Substitutions in a minibinder against a MerR regulatory protein

A valine sits on a helix of the target with arginines for neighbours, a small greasy knob in positively charged surroundings. The target is a MerR regulatory protein from Actinomycetes, possibly a single domain of it, and the binder is an 84-residue miniprotein.

Target sequence: MTERTRGVFAISVAADMVAMQIQNLRVYERRGLVDPDRTAGGTRLYSPADIDRLHRIRDLLAAGLNLAGIAEVLRLEDRVRRLEGEVERLRGRRTP

Starting binder: SEERRRLNIAAKDLLVEEFKKAGDIVTKEQTTAAFKKVIATFNHPAFAGLLDFGLDLFDVDDEDKKGYITFEEAKSIAQSALSL

Backbone model:
């Protein structure tokens, strides 16, 4: 999926997909844990990547972390992905 | 865990009882007091950050910044704050 970061899902659909309440998704957005796209009218649109992130948040909550801890885990995971991508480019491998 | 689940249910029940005392409308101050009572009553590390999360939920429901929510919204907050 080349368009994994494109917003496609309304908040009610995203909430159903991850079995979370809508208001919890809005809190995660306020805390910077997820950053959905917006339509011109201001409606939230969640991407497939956003759905993966919400599933990750759910897994970390089930593991007993609070939102502050989850924010740090997600930040570190994002950094690892960026560094892994940089290493691949420096080694001369094609990267998608 | 089963122990965490029982704890969350007890805390949710206490929150709902505190919100009932407010009546049909629950102010931000009453919400704060209810969460503080839960934290003081159970005194458990699992509730670190519970007040902050509960007030985030309040602010999400109180979009117009009126300073209050309905009792039904307060019950929803209790469920959201103390479930996965």

Every structure and verdict here came from prediction, with nothing measured. Each round altered the parent sequence, the best design so far, and only improvements were carried forward. Substitutions were always in the binder; residues written like Val27, that knob, are the target's unless assigned to the binder.

Round 1 changed phenylalanine 53 to glutamine, aspartate 59 to glycine and isoleucine 77 to threonine. The phenylalanine had rested on Val27, Tyr28 and Leu67, the aspartate had paired with Arg30, and the isoleucine had grazed Gln23. Edited this way, the binder was predicted to bind less strongly. No reliable complex emerged, though lost ring packing or a helix loosened by glycine could be responsible.

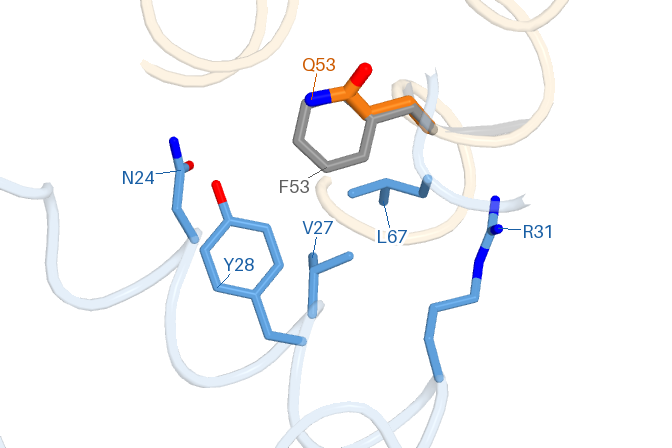
Phenylalanine 53 to glutamine, overlaid on the parent pose near Val27, Tyr28 and Leu67, with the old side chain gray, the new orange and target residues blue. Each close-up shows one of several predicted models, with close polar atoms joined by dashes; the text goes by what most predictions agree on, which may be fewer bonds.

Round 2 changed only aspartate 56, which lay against Val27 and formed salt bridges with Arg30 and Arg31, to glutamate. The computed verdict was detrimental, and the binder's placement was uncertain. Since the charge was preserved, the extra length presumably fitted poorly.

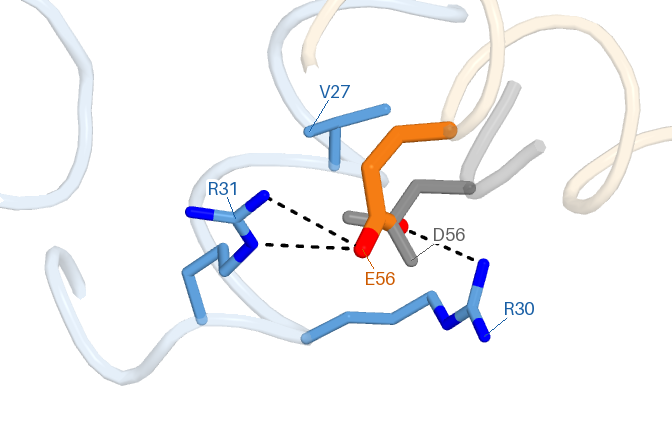
Aspartate 56 to glutamate, beside Val27, Arg30 and Arg31.

Consider round 3: leucine 57 to alanine, glutamine 79 to aspartate and serine 80 to methionine. The leucine had covered Gln23 and Val27, the glutamine had brushed Gln21, and the serine had hydrogen-bonded to Gln21 and Gln23. The combination worsened predicted binding and left no dependable pose, perhaps through losing both packing and hydrogen bonds.

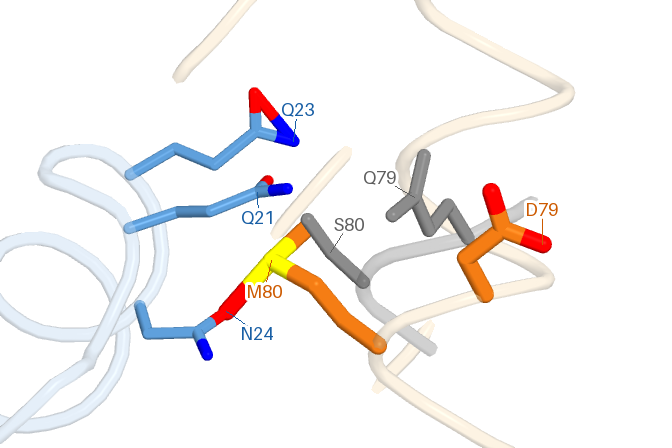
Serine 80 to methionine and glutamine 79 to aspartate, near Gln21, Gln23 and Asn24.

Round 4 took aspartate 56 to arginine, aspartate 61 (grazing Gln23) to histidine and leucine 84 (against Leu61) to arginine. The variant was expected to bind less strongly. Its contacts were unresolved, but a positive charge at 56 would plausibly repel Arg30 and Arg31.

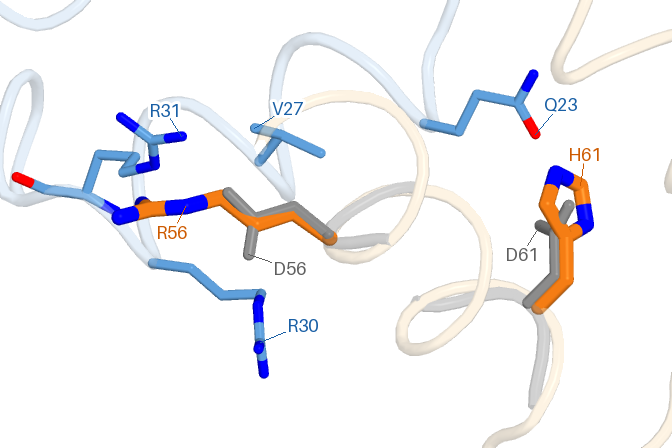
Aspartate 56 to arginine and aspartate 61 to histidine, overlaid on the parent pose near Gln23, Arg30 and Arg31.

Round 5 changed arginine 4 to serine, alanine 40 to glutamate and valine 60 to alanine. The arginine had skimmed Gly64, the alanine had no regular partner, and the valine had leaned on Gln23 and Arg26. With these substitutions, predicted binding weakened and no clear pose remained. Alanine may have been too small at 60.

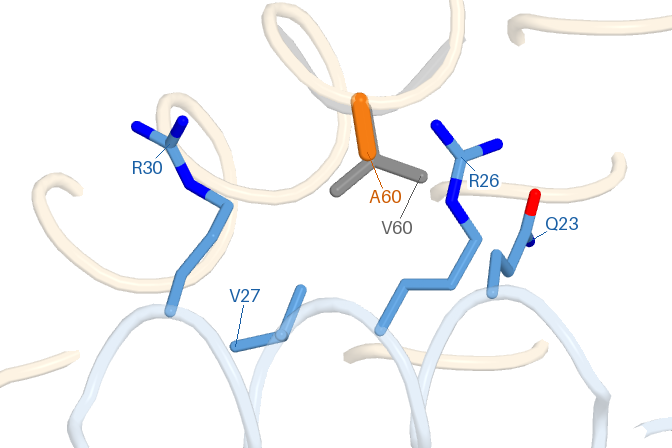
Valine 60 to alanine, overlaid on the parent pose near Gln23, Arg26 and Val27.

Round 6 changed that same valine 60 to aspartate, alone. It scored as detrimental, without a trustworthy structure. Despite the nearby arginines, this position seemed to need nonpolar bulk more than an opposite charge.

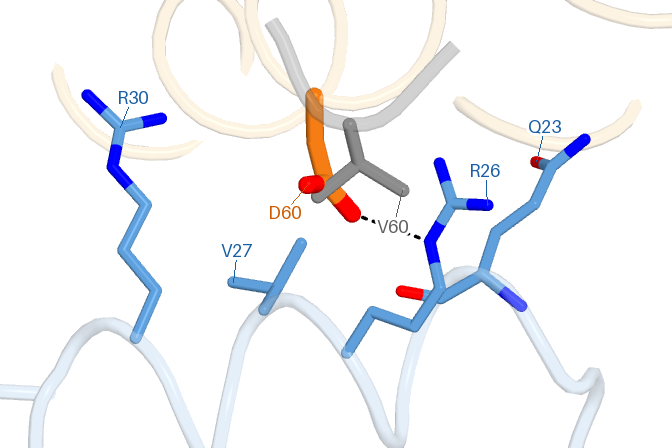
Valine 60 to aspartate, among Gln23, Arg26, Val27 and Arg30.

Take round 7: aspartate 56 to alanine, leucine 57 to histidine and serine 80 to asparagine, at positions whose partners included Arg30, Val27 and Gln23. Modelled binding worsened. With the geometry unsettled, lost salt bridges could not be separated from disturbed packing.

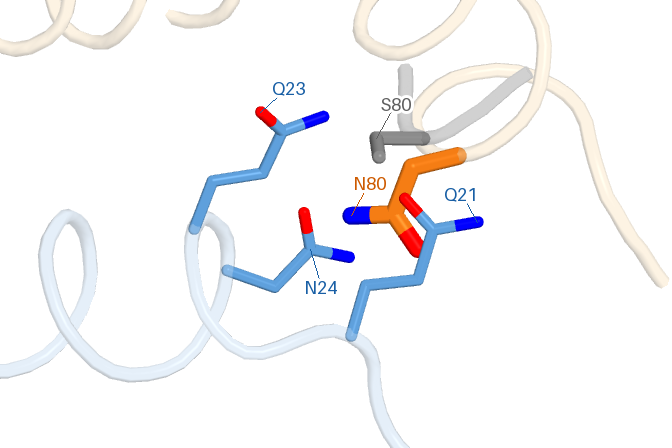
Serine 80 to asparagine, overlaid on the parent pose near Gln21, Gln23 and Asn24.

Round 8 combined threonine 32 to isoleucine, at a position without steady contacts, with phenylalanine 53 to glutamine and aspartate 56 to alanine, both over Val27. The variant was predicted to bind less strongly and could not be placed reliably. Uncovering Val27 may have contributed.

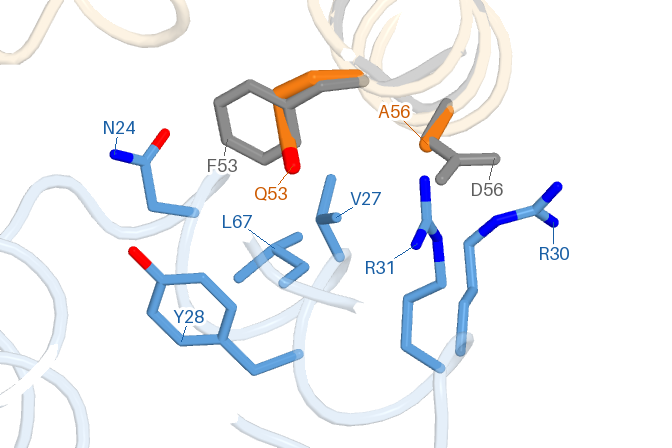
Phenylalanine 53 to glutamine and aspartate 56 to alanine, overlaid on the parent pose around Val27, Arg31 and Leu67.

Round 9 changed serine 76 (hydrogen-bonded to Gln23) to leucine, glutamine 79 (near Gln21) to phenylalanine and leucine 84 (against Leu61) to asparagine. So edited, the binder was expected to hold less strongly. There was no convincing complex to show which substitution mattered.

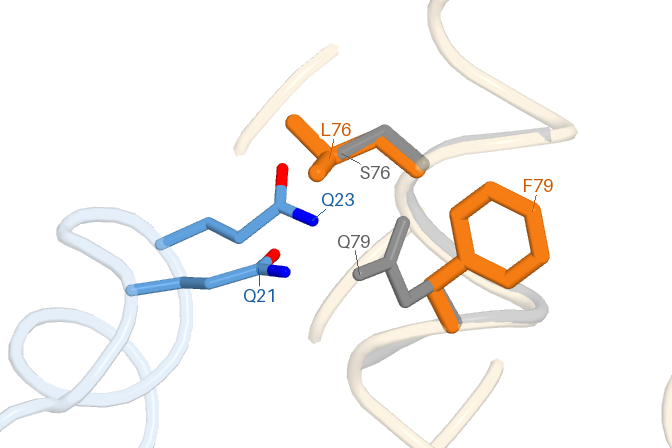
Serine 76 to leucine and glutamine 79 to phenylalanine, overlaid on the parent pose near Gln21 and Gln23.

Round 10 changed glutamate 63, the salt-bridge partner of Arg26, to glutamine. The computed verdict was detrimental, with the pose in doubt. Glutamine has nearly the same shape, so the negative charge was probably what counted.

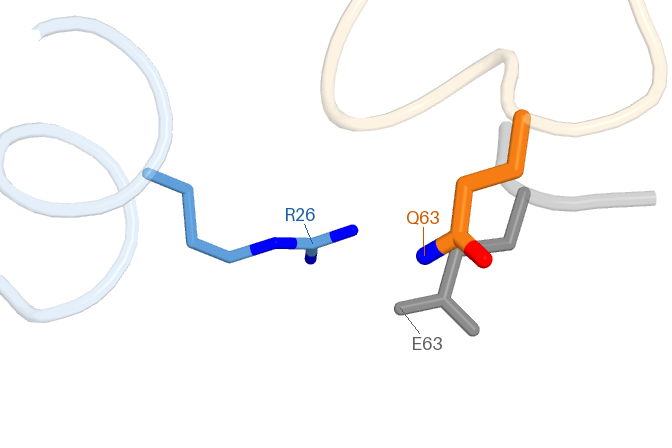
Glutamate 63 to glutamine, beside Arg26.

Consider round 11: aspartate 59 (paired with Arg30) to glutamate, aspartate 61 (grazing Gln23) to threonine and glutamine 79 (grazing Gln21) to lysine. Predicted binding improved greatly, and this became the parent sequence. The binder's Glu59 and Val60 now lay against Arg30, replacing the salt bridge from 59, while the threonine and lysine made only glancing contact. Its Ser76 and Ser80 gave up some hydrogen bonding. Better packing around the long arginine side chain may have helped, but no substitution was isolated.

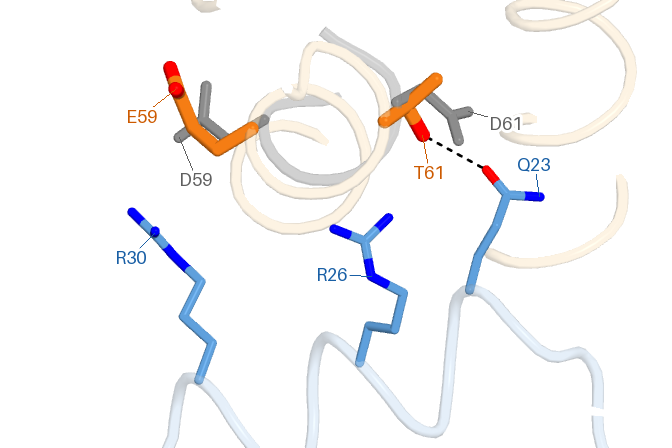
Aspartate 59 to glutamate and aspartate 61 to threonine, near Gln23, Arg26 and Arg30.

Round 12 changed aspartate 56 (bridging Arg30 and Arg31) to isoleucine, leucine 57 (on Gln23 and Val27) to valine and glutamate 63 (paired with Arg26) to aspartate. The variant was predicted to bind far less strongly, with no credible pose. Beta-branched residues can strain a helix, and the shorter acid may have missed Arg26.

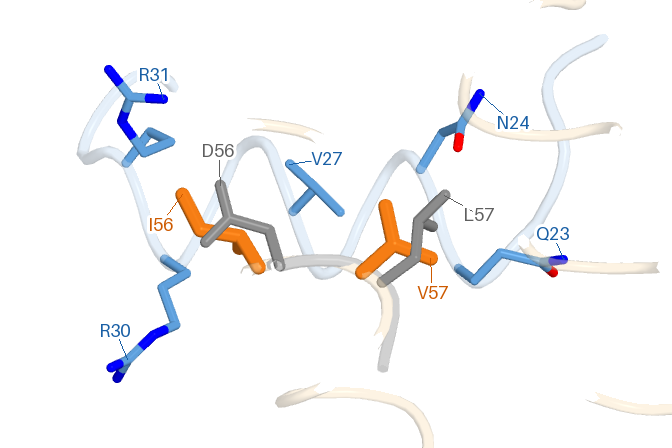
Aspartate 56 to isoleucine and leucine 57 to valine, near Gln23, Val27, Arg30 and Arg31.

Round 13 changed phenylalanine 53, then resting on Val27 and Leu67, to aspartate. With that substitution, the binder was expected to bind less strongly. The aspartate formed a salt bridge with Arg31, but the ring's packing vanished and the binder's Val60 left Arg30. An ion pair apparently could not replace the hydrophobic contact.

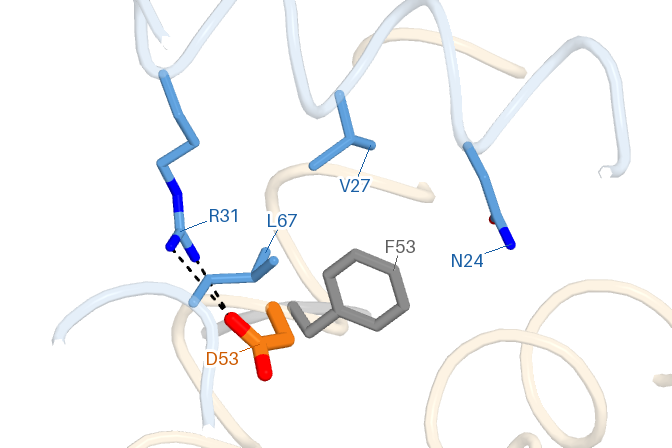
Phenylalanine 53 to aspartate, near Val27, Arg31 and Leu67.

Round 14 changed valine 16 to isoleucine, alanine 46 to leucine and aspartate 56 to alanine. Only the aspartate had steady partners: Val27, Arg30 and Arg31. The variant scored as detrimental. The new alanine kept just Val27, the leucine brushed Gly64, and the binder's Asp52 and Glu59 took over the salt bridges. Its Val60 again lost Arg30, a possible part of the cost.

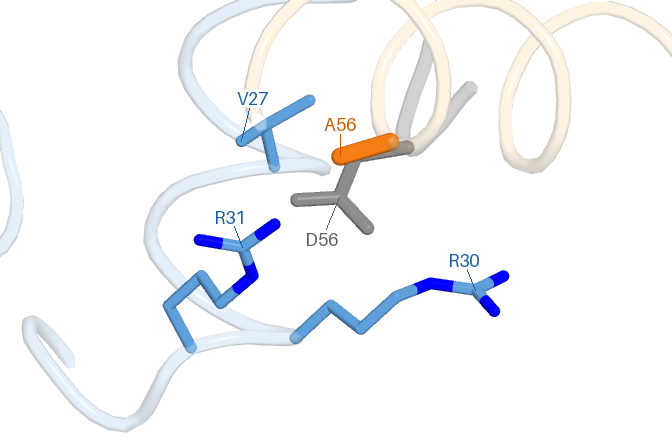
Aspartate 56 to alanine, beside Val27, Arg30 and Arg31.

Take round 15: leucine 57 (on Gln23 and Val27) to tyrosine, glutamate 59 (along Arg30) to lysine and serine 80 (hydrogen-bonded to Gln23) to asparagine. Modelled binding worsened. The tyrosine gained a hydrogen bond to Asn24 and the asparagine one to Gln21, but the lysine put positive charge beside Arg30, which may have outweighed them.

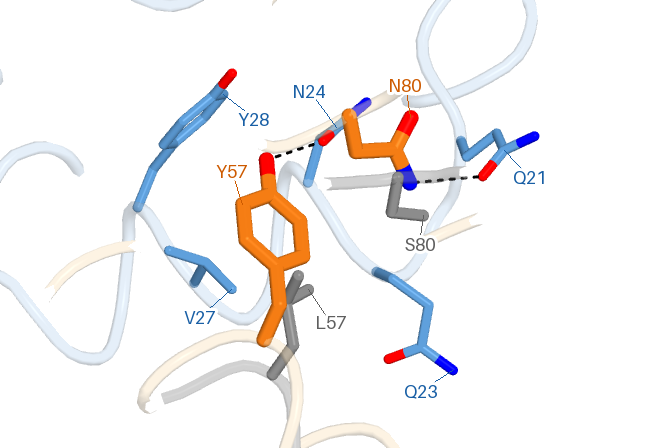
Leucine 57 to tyrosine and serine 80 to asparagine, near Gln21, Gln23, Asn24 and Val27.

Round 16 changed serine 76, still hydrogen-bonded to Gln23, to leucine alone. The variant was predicted to bind more strongly and became the parent sequence. The leucine only skimmed Gln23, and the binder's Ser80 also lost its hydrogen bond there, so the contacts did not explain the gain. Round 9 had included this substitution with other changes and a different parent, a reminder that a group's verdict need not apply to each member.

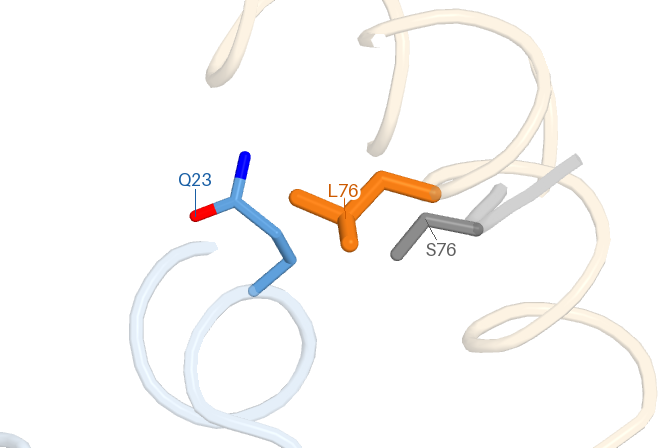
Serine 76 to leucine, beside Gln23.

Round 17 changed valine 60 (against Arg26, Val27 and Arg30) to aspartate, leucine 76 (skimming Gln23) to glutamine and serine 83 (brushing Gln21 and Asn24) to histidine. Edited thus, the binder was predicted to bind far less strongly. The aspartate bridged Arg26 and Arg30 and the histidine reached Leu61, but the binder's Asp56 lost its salt bridge to Arg30. As in round 6, charge seemed a poor replacement for valine's packing.

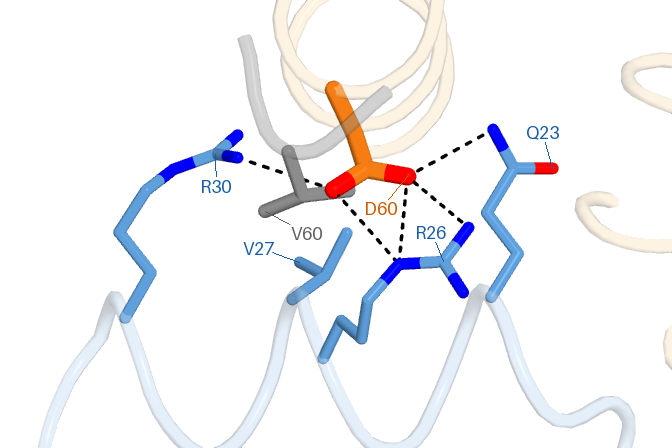
Valine 60 to aspartate, among Gln23, Arg26, Val27 and Arg30.

Round 18 changed alanine 48 (without a steady partner) to asparagine, aspartate 56 (on Val27, bridging Arg30 and Arg31) to alanine and serine 83 (brushing Gln21 and Asn24) to asparagine. The computed verdict was beneficial, and all three were kept. The pose shifted, with the binder's Asn48 grazing Gly64, its Ala56 staying on Val27 and its Asn83 meeting Arg58. Some packing against Arg26 and Arg30 was lost, while new contacts formed with Ala62, Gly64 and Asn66. These may explain why alanine at 56, previously seen only in losing combinations, was acceptable here.

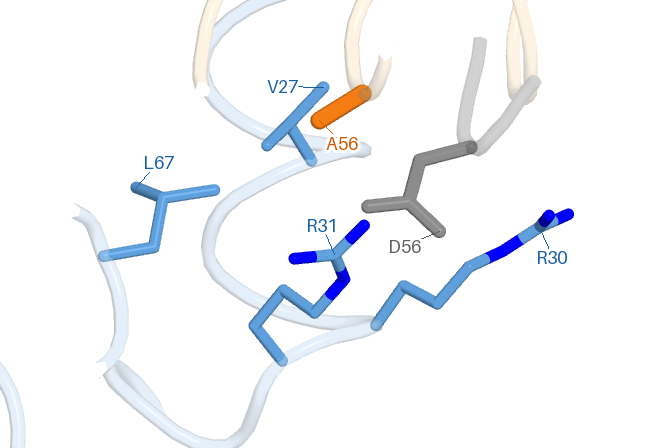
Aspartate 56 to alanine, near Val27, Arg30, Arg31 and Leu67.

That variant was the overall best, carrying the substitutions of rounds 11, 16 and 18. It had a confidently modelled interface and was predicted to bind far better than the start.

Final binder: SEERRRLNIAAKDLLVEEFKKAGDIVTKEQTTAAFKKVIATFNHPAFNGLLDFGLALFEVTDEDKKGYITFEEAKLIAKSALNL

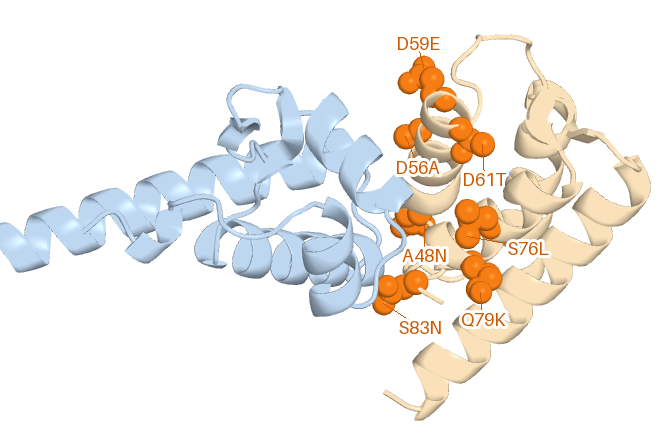
The final complex, with the target pale blue, the binder pale orange and side chains that differ from the start as orange spheres.

The predictions favored a hydrophobic core on the binder's third helix: phenylalanine at 53 against Val27, Tyr28, Leu61 and Leu67, leucine at 57 over Gln23, Asn24 and Val27, and valine at 60 between Arg26 and Arg30. They favored acids around that core, with glutamate at 63 pairing with Arg26 and glutamate at 59, in the final model, with Arg31. Position 56 suited a short side chain, aspartate or, in the shifted pose, alanine.

At the edges, the favored model set the binder's Thr61, Leu76 and Ser80 around Gln23 and its Asn83 against Arg58. Its Arg4, Gly49 and Asp52 hydrogen-bonded to the target backbone at Ala62, Gly64 and Leu67, respectively. The predictions argued against aspartate at 53 or 60, even when it formed salt bridges, and against lengthening the acid at 56 or neutralizing 63. Less certainly, since these came only in combinations, they disfavored positive charge at 56 or 59, facing the target's arginines.